The starting design is an antibody Fv, a heavy-chain and a light-chain variable domain, set against a beta-sandwich protein from pithoviruses, possibly one domain of a larger protein.

Target: MSVIVKVSEKSPSHPFYGQGSKMGYTINGHSGPTLNLKRGITVTFDIDTRGHPFYFTTNSTGGKGFPGSIMGNISPVEVGKMTITIDSRFPSNLQIYYQCGVHPKMGGYVIIKEPKPNVKHGDIIRVNPKYSLKHN

Starting design: VH: QVKLQQSGAEFVKAGASVKLSCKTSGYSITSIAMHWVKQSPGQGLEWIGEILPAEGKINYNQKFKGKATLTVDKSSSTAYMHLNSLTSEDSAVYYCTSLIRGIMSWGQGTTVTVSS VL: DIELTQSPLSLPVSLGDQASISCTSSQSDDEVTFFATPHWYLQKPGQSPKLLIYTLSRRASGVPDRFSGSGSGTDFTLKISRVEAADLGIYFCSQSLGGLLTFGGGTKLEIK

In silico complex, binder last:
């Protein structure tokens, strides 16, 4: 499946509609959709959002200066491909977003789908959080 | 916060039509996507359709095409659903729901009772 | 078309029990598994449905932290860590993708 990122005016379904920028990311034509990213996969985003550098963050607003960036050595992208592996830079204990590094609240939520634990019937398992990721 | 106030209960004969209303407040009606949902007695929820007043777009569940007609009066901030050719199978509670920021808010429901 | 299957249809409990409600999507294609996320609603007797959990695991305003949502692939779960009388009613899962809205058949949480 191709993952295509563009910009358009937000629709009412956008998670930040009426907040921040009037413009928002679309992904495969959906306005501000939640991304369900399985831990361990590698995803390539085809990004055509000139003037709106796309990045992953723990900051719910994004905006100027790339606050809360979890990108590490991967640069934000305005036009081109971003290839990223859903590894430990994506924390399990914090809400993750995709956002613009210029304008506020253009992006949306990211959910990391963790591997299913091998649990017996009726068990409840909590995975201890990791605090290994830091941001610029 | 969007608030939705629906019209009162309807008691109608089979073969008649009914027009249900849903008045919005707290947001401009052009800033929301309005959905309509049917709940039959003791049953689950069925999506009827949506109207996006800003774009004038209407999408129907195929099951309800020809049965339901969705409209909006922007000046009164009121959404409407017209149900035609009523039968006892149309007896249900009908909800309007608004979608904003991916979150739905529900009206209180309107009960429609169709007598033979 | 997406179907949502809830399990169980009826869940009798004692107050203070843990409860777990399942919702499974019939669709497993990449678009659905990549973008579609469940919401959960509670309909108390005589009331309209009210949002409980949105976007898989996010609690709506005023919803206590004993409610949690989770999921993997097309399988979603709502858990209640300690059932209270106020939690009784019918639970619905839903999915929305591209403006289309689908509901599960409901799970009635009731006292034994």
């Amino acid at each position: 499946m191709s993952v295509i990122v563009k910009v358009s005016e937000k629709s009412p379904s956008h998670p930040f509609y009426g907040q921040g920028s009037k413009m928002g990311y679309t992904i495969n034509g959906h306005s501000g959709p939640t991304l369900n990213l399985k831990r361990g996969i590698t995803v390539t985003f085809d990004i055509d959002t000139r003037g709106h550098p796309f990045y992953f963050t723990t900051n719910s607003t994004g905006g100027k200066g790339f606050p809360g960036s979890i990108m590490g050595n991967i640069s934000p992208v305005e036009v081109g491909k971003m290839t990223i592996t859903i590894d430990s830079r994506f924390p399990s204990n914090l809400q993750i977003y995709y956002q613009c590094g210029v304008h506020p609240k253009m992006g949306g939520y990211v959910i990391i789908k963790e591997p299913k634990p091998n649990v017996k019937h009726g068990d409840i398992i909590r995975v201890n959080p990791k605090y290994s990721l830091k941001h610029n | 916060q969007v608030k939705l106030q629906q019209s009162g209960a309807e008691f109608v004969k089979a073969g008649a039509s009914v027009k249900l209303s849903c008045k919005t407040s707290g947001y401009s009606i052009t800033s929301i996507a309005m959905h309509w949902v049917k709940q039959s007695p003791g049953q689950g929820l069925e999506w009827i359709g949506e109207i996006l007043p800003a774009e004038g777009k209407i999408n129907y569940n195929q099951k309800f095409k020809g049965k339901a007609t969705l409209t909006v009066d922007k000046s009164s901030s009121t959404a409407y659903m017209h149900l035609n050719s009523l039968t006892s199978e149309d007896s249900a509670v009908y909800y309007c729901t608004s979608l904003i920021r991916g979150i739905m808010s529900w009206g209180q429901g309107t009960t429609v009772t169709v007598s033979s | 078309d997406i179907e949502l299957t809830q399990s169980p249809l009826s869940l009798p409990v004692s107050l203070g029990d843990q409860a777990s409600i399942s919702c499974t999507s019939s669709q497993s294609d990449d678009e659905v598994t990549f973008f579609a996320t469940p919401h959960w609603y509670l309909q108390k007797p005589g009331q309209s449905p009210k949002l409980l959990i949105y976007t898989l695991s996010r609690r709506a305003s005023g919803v206590p932290d004993r409610f949690s949502g989770s999921g993997s692939g097309t399988d979603f779960t709502l858990k209640i860590s300690r059932v209270e009388a106020a939690d009784l009613g019918i639970y619905f899962c839903s999915q929305s993708l591209g403006g289309l809205l689908t509901f599960g058949g409901g799970t009635k949480l009731e006292i034994k």

Numbering runs sequentially along each chain rather than by an antibody scheme. The structures and effects described here are all computed predictions, with no binding measurements behind them.

The heavy chain covers a target loop. Its S31 and I100 rest on Y17, while its R101 lies against P15 and Q19 and hydrogen-bonds to the backbone at P12 and Y17. Light-chain F34 meets target M1, V3 and L35, and light-chain T37, T55, L56 and L97 meet target T34, Y109, I111 and H30, respectively. Each trial mutates the reference, the best design so far.

Trial 1 changes heavy-chain G to L at position 102. This binder is predicted to engage the target more tightly than the starting design does. Glycine grazes target P12, S13 and H14, whereas leucine reaches lightly to S13, P15 and Y109. The pose shifts, and the backbones of light-chain T33 and F35 gain hydrogen bonds to target N36, so the benefit may come from reseating the binder. L102 is kept.

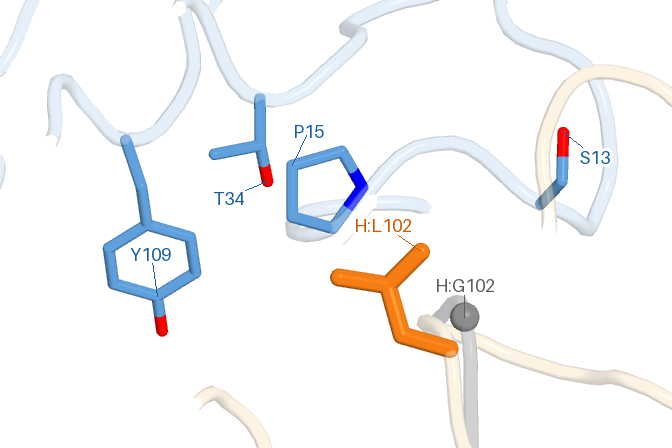
Heavy-chain G to L at position 102, with the old residue gray, the new one orange and target S13, P15, T34 and Y109 blue. Only one of the repeated predictions is pictured each time, with dashes for its possible hydrogen bonds; only those that persist from model to model count as bonds in the text.

Trial 2 changes heavy-chain R to G at position 101 and light-chain D to L at position 30. With these mutations, binding would probably be severely compromised. In the reference, R101 grips target P12, P15 and Y17, and the backbone of D30 bonds to target K113. The variant cannot be placed reliably. Losing arginine's long side chain is a plausible cause, though either mutation could be responsible.

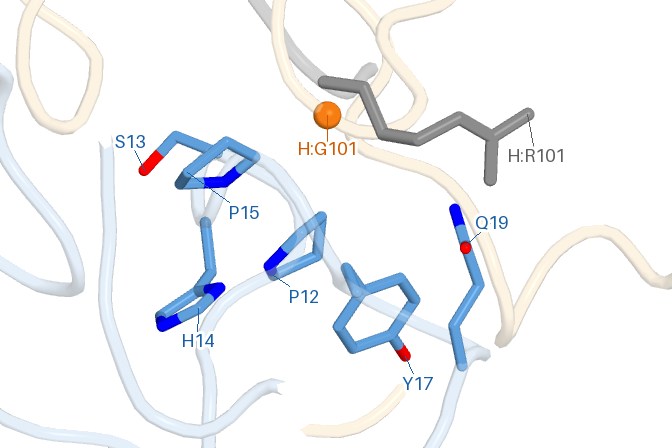
Heavy-chain R to G at position 101, near target P12, P15, Y17 and Q19.

Trial 3 changes light-chain T to N at position 33 and F to Y at position 34. Predicted binding is greatly impaired. T33 normally hydrogen-bonds to target N36, and F34 lies among target M1, I27, N28, P33 and L35. A tyrosine hydroxyl may suit that mostly nonpolar patch poorly, but the variant has no dependable pose in which to check.

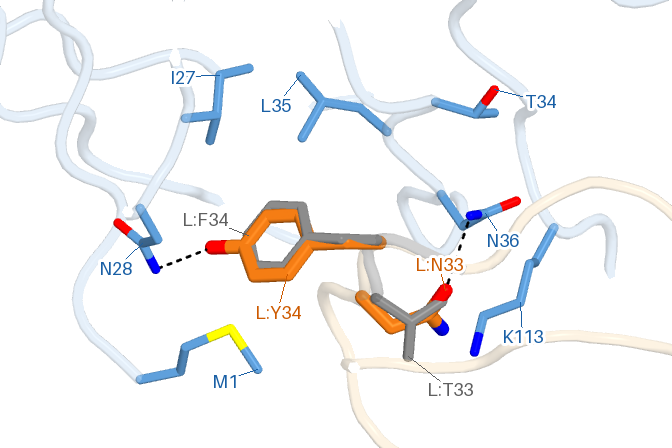
Light-chain T to N at position 33 and F to Y at position 34, near target I27, L35 and N36.

Trial 4 changes heavy-chain S to D at position 31 and light-chain F to W at position 35. The resulting binder is expected to hold the target more tightly than the reference does. D31 still rests on target Y17 and adds a backbone hydrogen bond to it, which may help. W35 makes the same backbone bond to target N36 as phenylalanine. Both are carried forward.

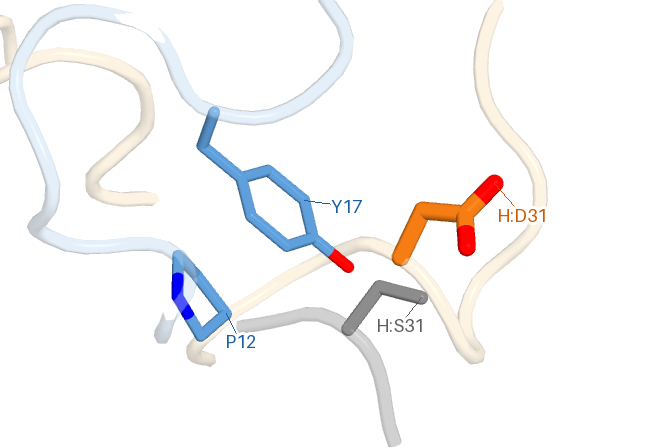
Heavy-chain S to D at position 31, beside target P12 and Y17.

Trial 5 changes heavy-chain L to Y at position 52 and light-chain W to S at position 35. Binding would probably suffer badly. Tyrosine sits on target P12 as leucine does, and serine bonds to target N36 and the backbone of T34. However, the pose moves, and heavy-chain R101 loses its hydrogen bonds to target P12 and Y17 and its contact with P15.

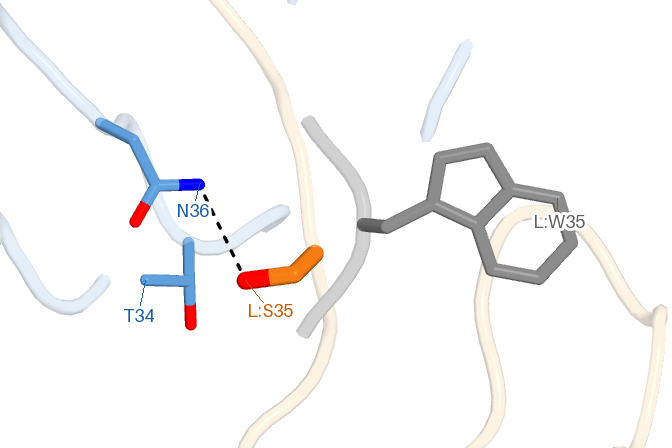
Light-chain W to S at position 35, beside target T34 and N36.

Trial 6 changes heavy-chain I to L at position 32 and light-chain L to F at position 97. Modelled binding is strongly impaired. Either residue at 32 only brushes target P12. L97 lies against target H30, but phenylalanine finds no lasting contact, perhaps because its rigid ring fits less well. Heavy-chain I100 settles on target Y17, evidently without compensating.

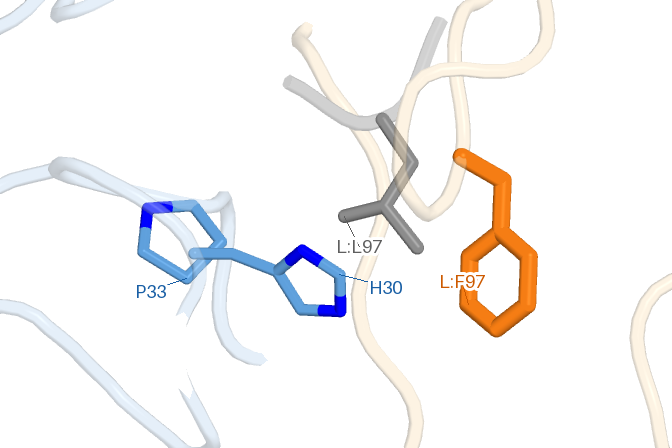
Light-chain L to F at position 97, near target H30 and P33.

Trial 7 changes heavy-chain D to S at position 31, together with light-chain T to S at position 33, W to F at position 35 and R to N at position 58. This binder is predicted to engage the target far less tightly than the reference does. Heavy-chain S31 loses the bond to target Y17. In the light chain, S33 and F35 keep their backbone bonds to target N36, but threonine's side-chain bond disappears, as does arginine's faint contact with target Q95 and Y97. These losses may add up.

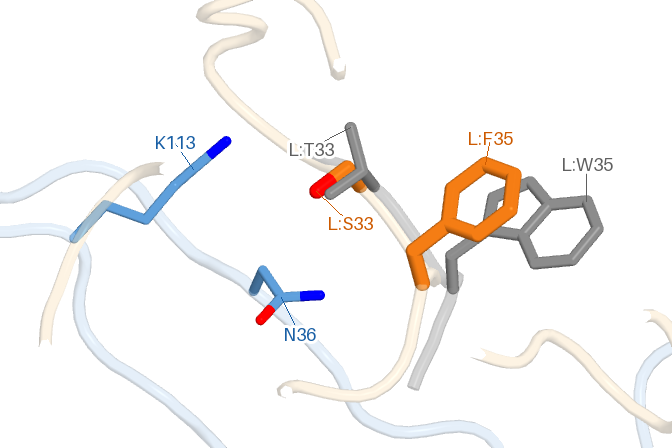
Light-chain T to S at position 33 and W to F at position 35, near target N36 and K113.

Trial 8 changes only light-chain W to S at position 35. Binding would probably be heavily compromised, so this mutation alone could account for trial 5. Serine again bonds to target T34 and N36, where tryptophan offers just its backbone to N36. The contacts do not explain the drop, though the large ring may support the binder's own loop.

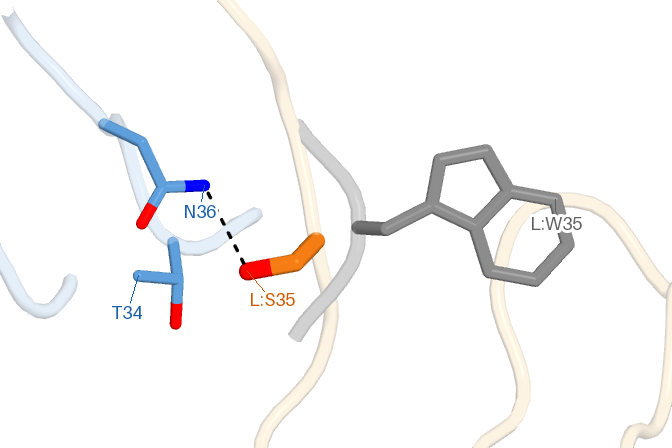
Light-chain W to S at position 35, with target T34 and N36.

Trial 9 changes heavy-chain L to Y at position 52 and I to R at position 100, with light-chain F to L at position 34 and G to E at position 98. Predicted binding is improved. Y52 stays on target P12, and R100 lies against Y17, a natural partner for arginine, where isoleucine only skims P12. L34 keeps target I27, N28 and P33 but leaves M1 and L35. E98 brushes target H30, where glycine brushes S13, and light-chain R58 gains contact with target Y109. All four mutations are kept, with none individually credited.

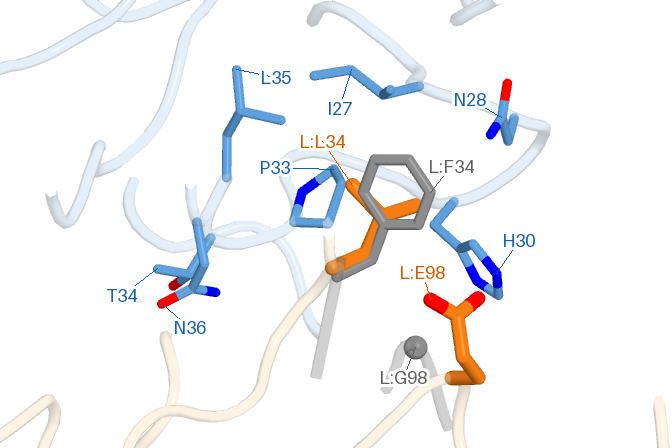
Light-chain F to L at position 34 and G to E at position 98, near target I27, N28, H30 and P33.

Trial 10 changes heavy-chain A to K at position 54 and light-chain E to D at position 31. This binder is computed to grip the target more tightly than the reference does. K54 comes just within reach of target E9. D31 keeps glutamate's backbone pairing with target K38 and contact with I41, and adds a salt bridge to K38, suggesting that the shorter acid places its charge better. The backbone of light-chain D29 also gains a bond to K38. Both mutations join the reference.

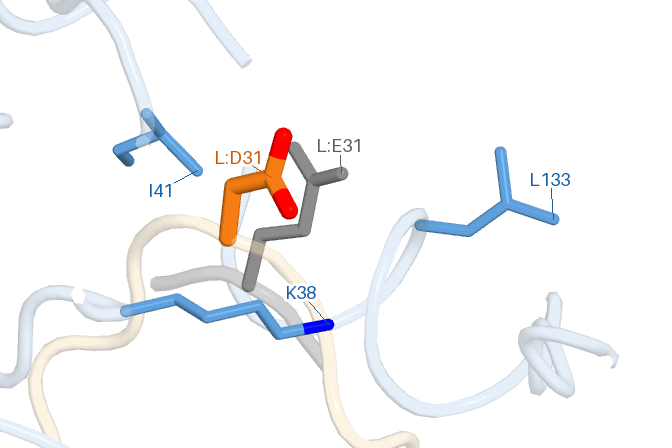
Light-chain E to D at position 31, near target K38, I41 and L133.

Trial 11 changes heavy-chain R to K at position 100 and light-chain W to K at position 35. Binding would probably be much weakened. K100 still meets target Y17, K35 keeps the backbone bond to target N36, and heavy-chain R101 gains contact with target F16. The contacts leave the result unexplained, though both mutations replace a flat group with a flexible amine.

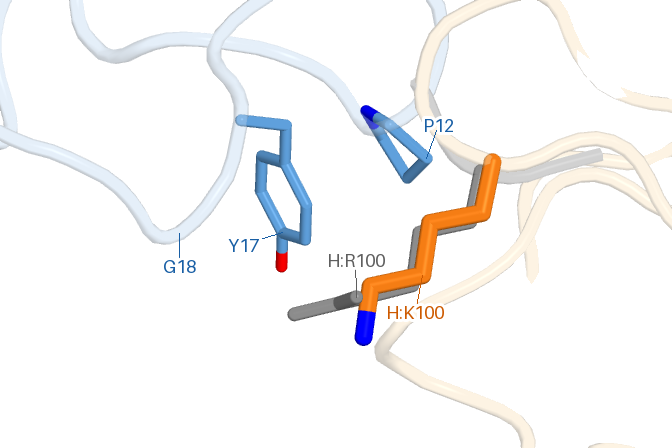
Heavy-chain R to K at position 100, near target P12, Y17 and G18.

Trial 12 changes light-chain L to E at position 34 and T to Y at position 37. Expected binding is sharply impaired. In the current reference, L34 contacts target M1, I27, N28, P33 and L35. Glutamate bonds to N28 and keeps P33 but abandons the rest, as a charge in a greasy patch might. Y37 presses on target N36 and I111, which threonine scarcely reaches, while light-chain S72 loses its bond to the backbone of target E114.

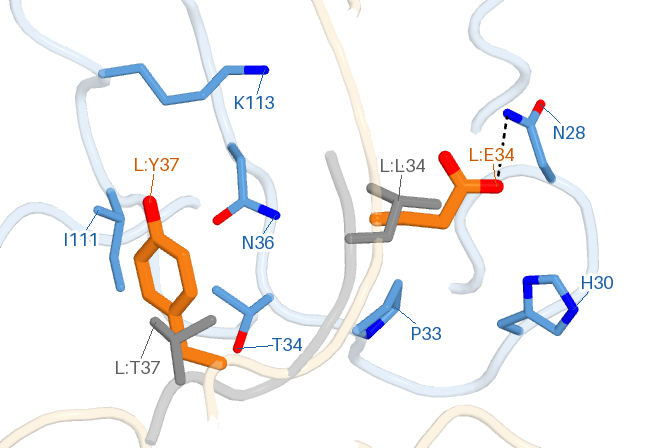
Light-chain L to E at position 34 and T to Y at position 37, near target N28, P33, N36 and I111.

Trial 13 changes light-chain L to I at position 34 and A to L at position 36. This binder is predicted to engage the target less tightly than the reference does. Isoleucine keeps target I27 and P33 but trades M1, N28 and L35 for H30, and L36 lacks alanine's slight contact with target T34. Light-chain D29 loses its bonds to target K38, and light-chain D75 its salt bridge to target K116. Side-chain shape may therefore matter even among nonpolar residues.

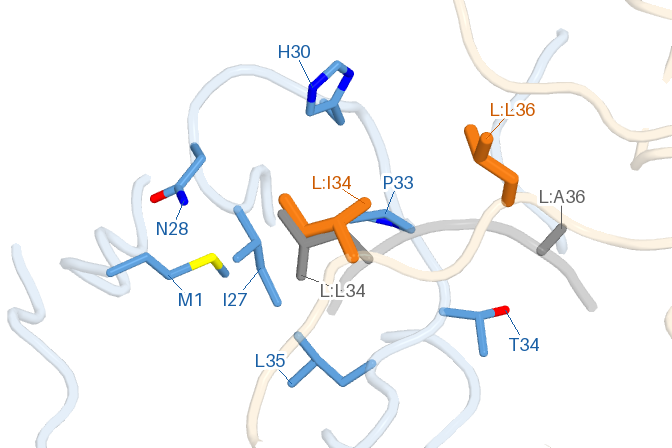
Light-chain L to I at position 34 and A to L at position 36, near target I27, H30, P33 and T34.

Trial 14 changes light-chain D to Q at position 31 and T to H at position 33. Binding would probably be seriously compromised. Neutral glutamine keeps the backbone pairing with target K38 but cannot form the salt bridge. Histidine adds contacts with target N36 and K113, yet light-chain D29 and S72 lose hydrogen bonds to target K38 and E114. Lost charge, added bulk or both may be the cause.

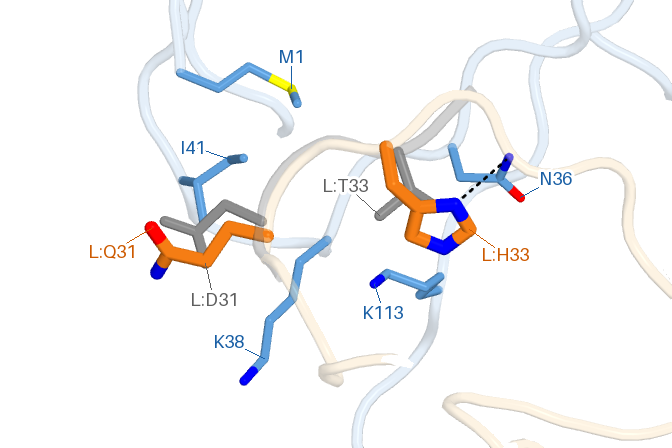
Light-chain D to Q at position 31 and T to H at position 33, near target N36, K38, I41 and K113.

Trial 15 changes heavy-chain R to Y at position 101 and light-chain W to F at position 35. Modelled binding is greatly impaired. Tyrosine only skims target P12, H14 and P15, giving up arginine's hydrogen bonds and its reach to Y17 and Q19, a likely contributor. F35 keeps the backbone bond to target N36, while light-chain D29 loses its salt bridge to target K113.

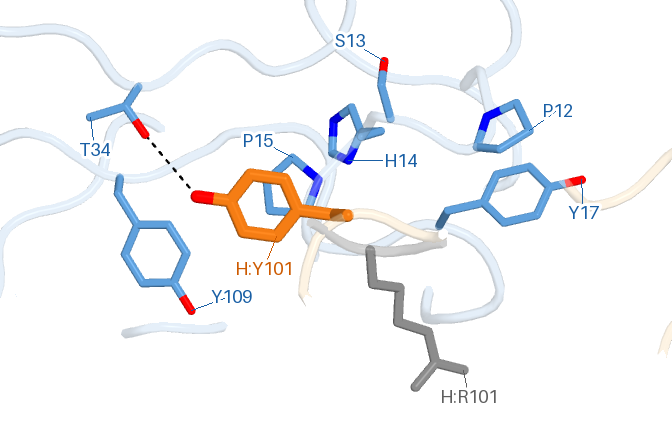
Heavy-chain R to Y at position 101, near target P12, H14, P15 and Y17.

Trial 16 changes light-chain D to H at position 29, D to N at position 31, L to I at position 56 and L to V at position 100. This binder is expected to hold the target far less tightly than the reference does, and its placement is uncertain. In the reference, L56 just reaches target I111 and L100 has no stable contact, whereas D29 forms salt bridges with target K38 and K113, and D31 with K38. Removing those charges is the likeliest explanation.

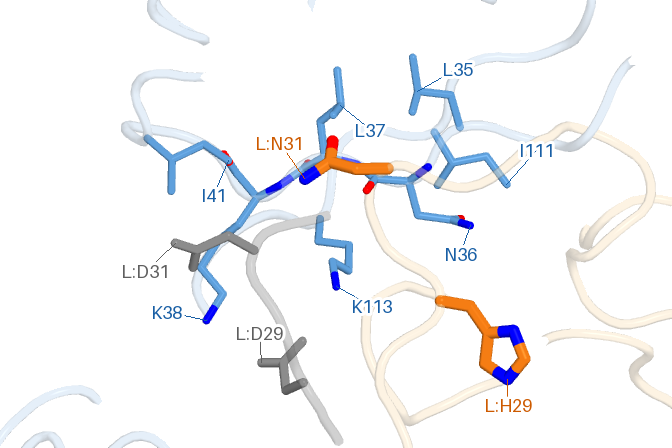
Light-chain D to H at position 29 and D to N at position 31, laid onto the reference pose near target K38 and K113.

The best design is the one from trial 10, with a confidently modelled interface and predicted binding far better than at the start. It carries heavy-chain D31, Y52, K54, R100 and L102, and light-chain D31, L34, W35 and E98.

Final design: VH: QVKLQQSGAEFVKAGASVKLSCKTSGYSITDIAMHWVKQSPGQGLEWIGEIYPKEGKINYNQKFKGKATLTVDKSSSTAYMHLNSLTSEDSAVYYCTSLRRLIMSWGQGTTVTVSS VL: DIELTQSPLSLPVSLGDQASISCTSSQSDDDVTLWATPHWYLQKPGQSPKLLIYTLSRRASGVPDRFSGSGSGTDFTLKISRVEAADLGIYFCSQSLEGLLTFGGGTKLEIK

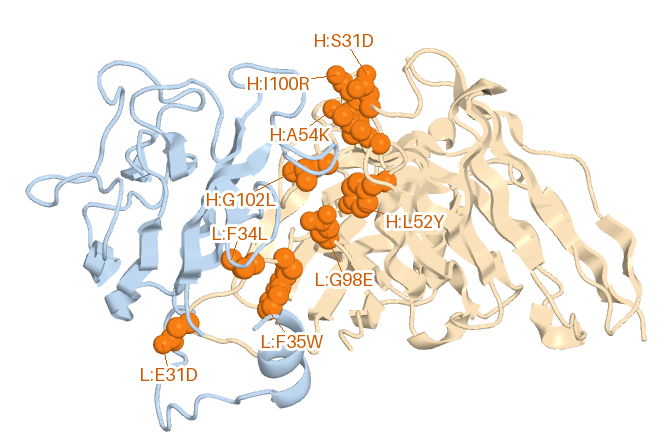
The final complex, with the target pale blue, the binder pale orange and side chains that differ from the start as orange spheres.

The predictions favor a binder that holds two regions of this target, although most preferences are inferred from grouped mutations. Along the target loop from P12 to Q19, they favor heavy-chain R101 reaching the backbone, D31 and R100 against Y17, and nonpolar L102 between P15 and Y109.

Along the target strand from L35 to K38, they favor light-chain backbone hydrogen bonds from positions 31, 33 and 35. Light-chain 29 and 31 are best as aspartates facing the target's lysines, 33 as threonine, and 35 as tryptophan, the only one of these preferences tested alone. Nonpolar light-chain side chains complete the fit, with V32 on target M1, L37 and V43, L34 near I27 and P33, and L97 on H30.

The predictions argue against replacing heavy-chain R101, neutralizing the light-chain aspartates, putting a polar group at light-chain 34 or shrinking light-chain W35. An extra hydrogen bond is not enough to justify a mutation if the rest of the interface pays for it.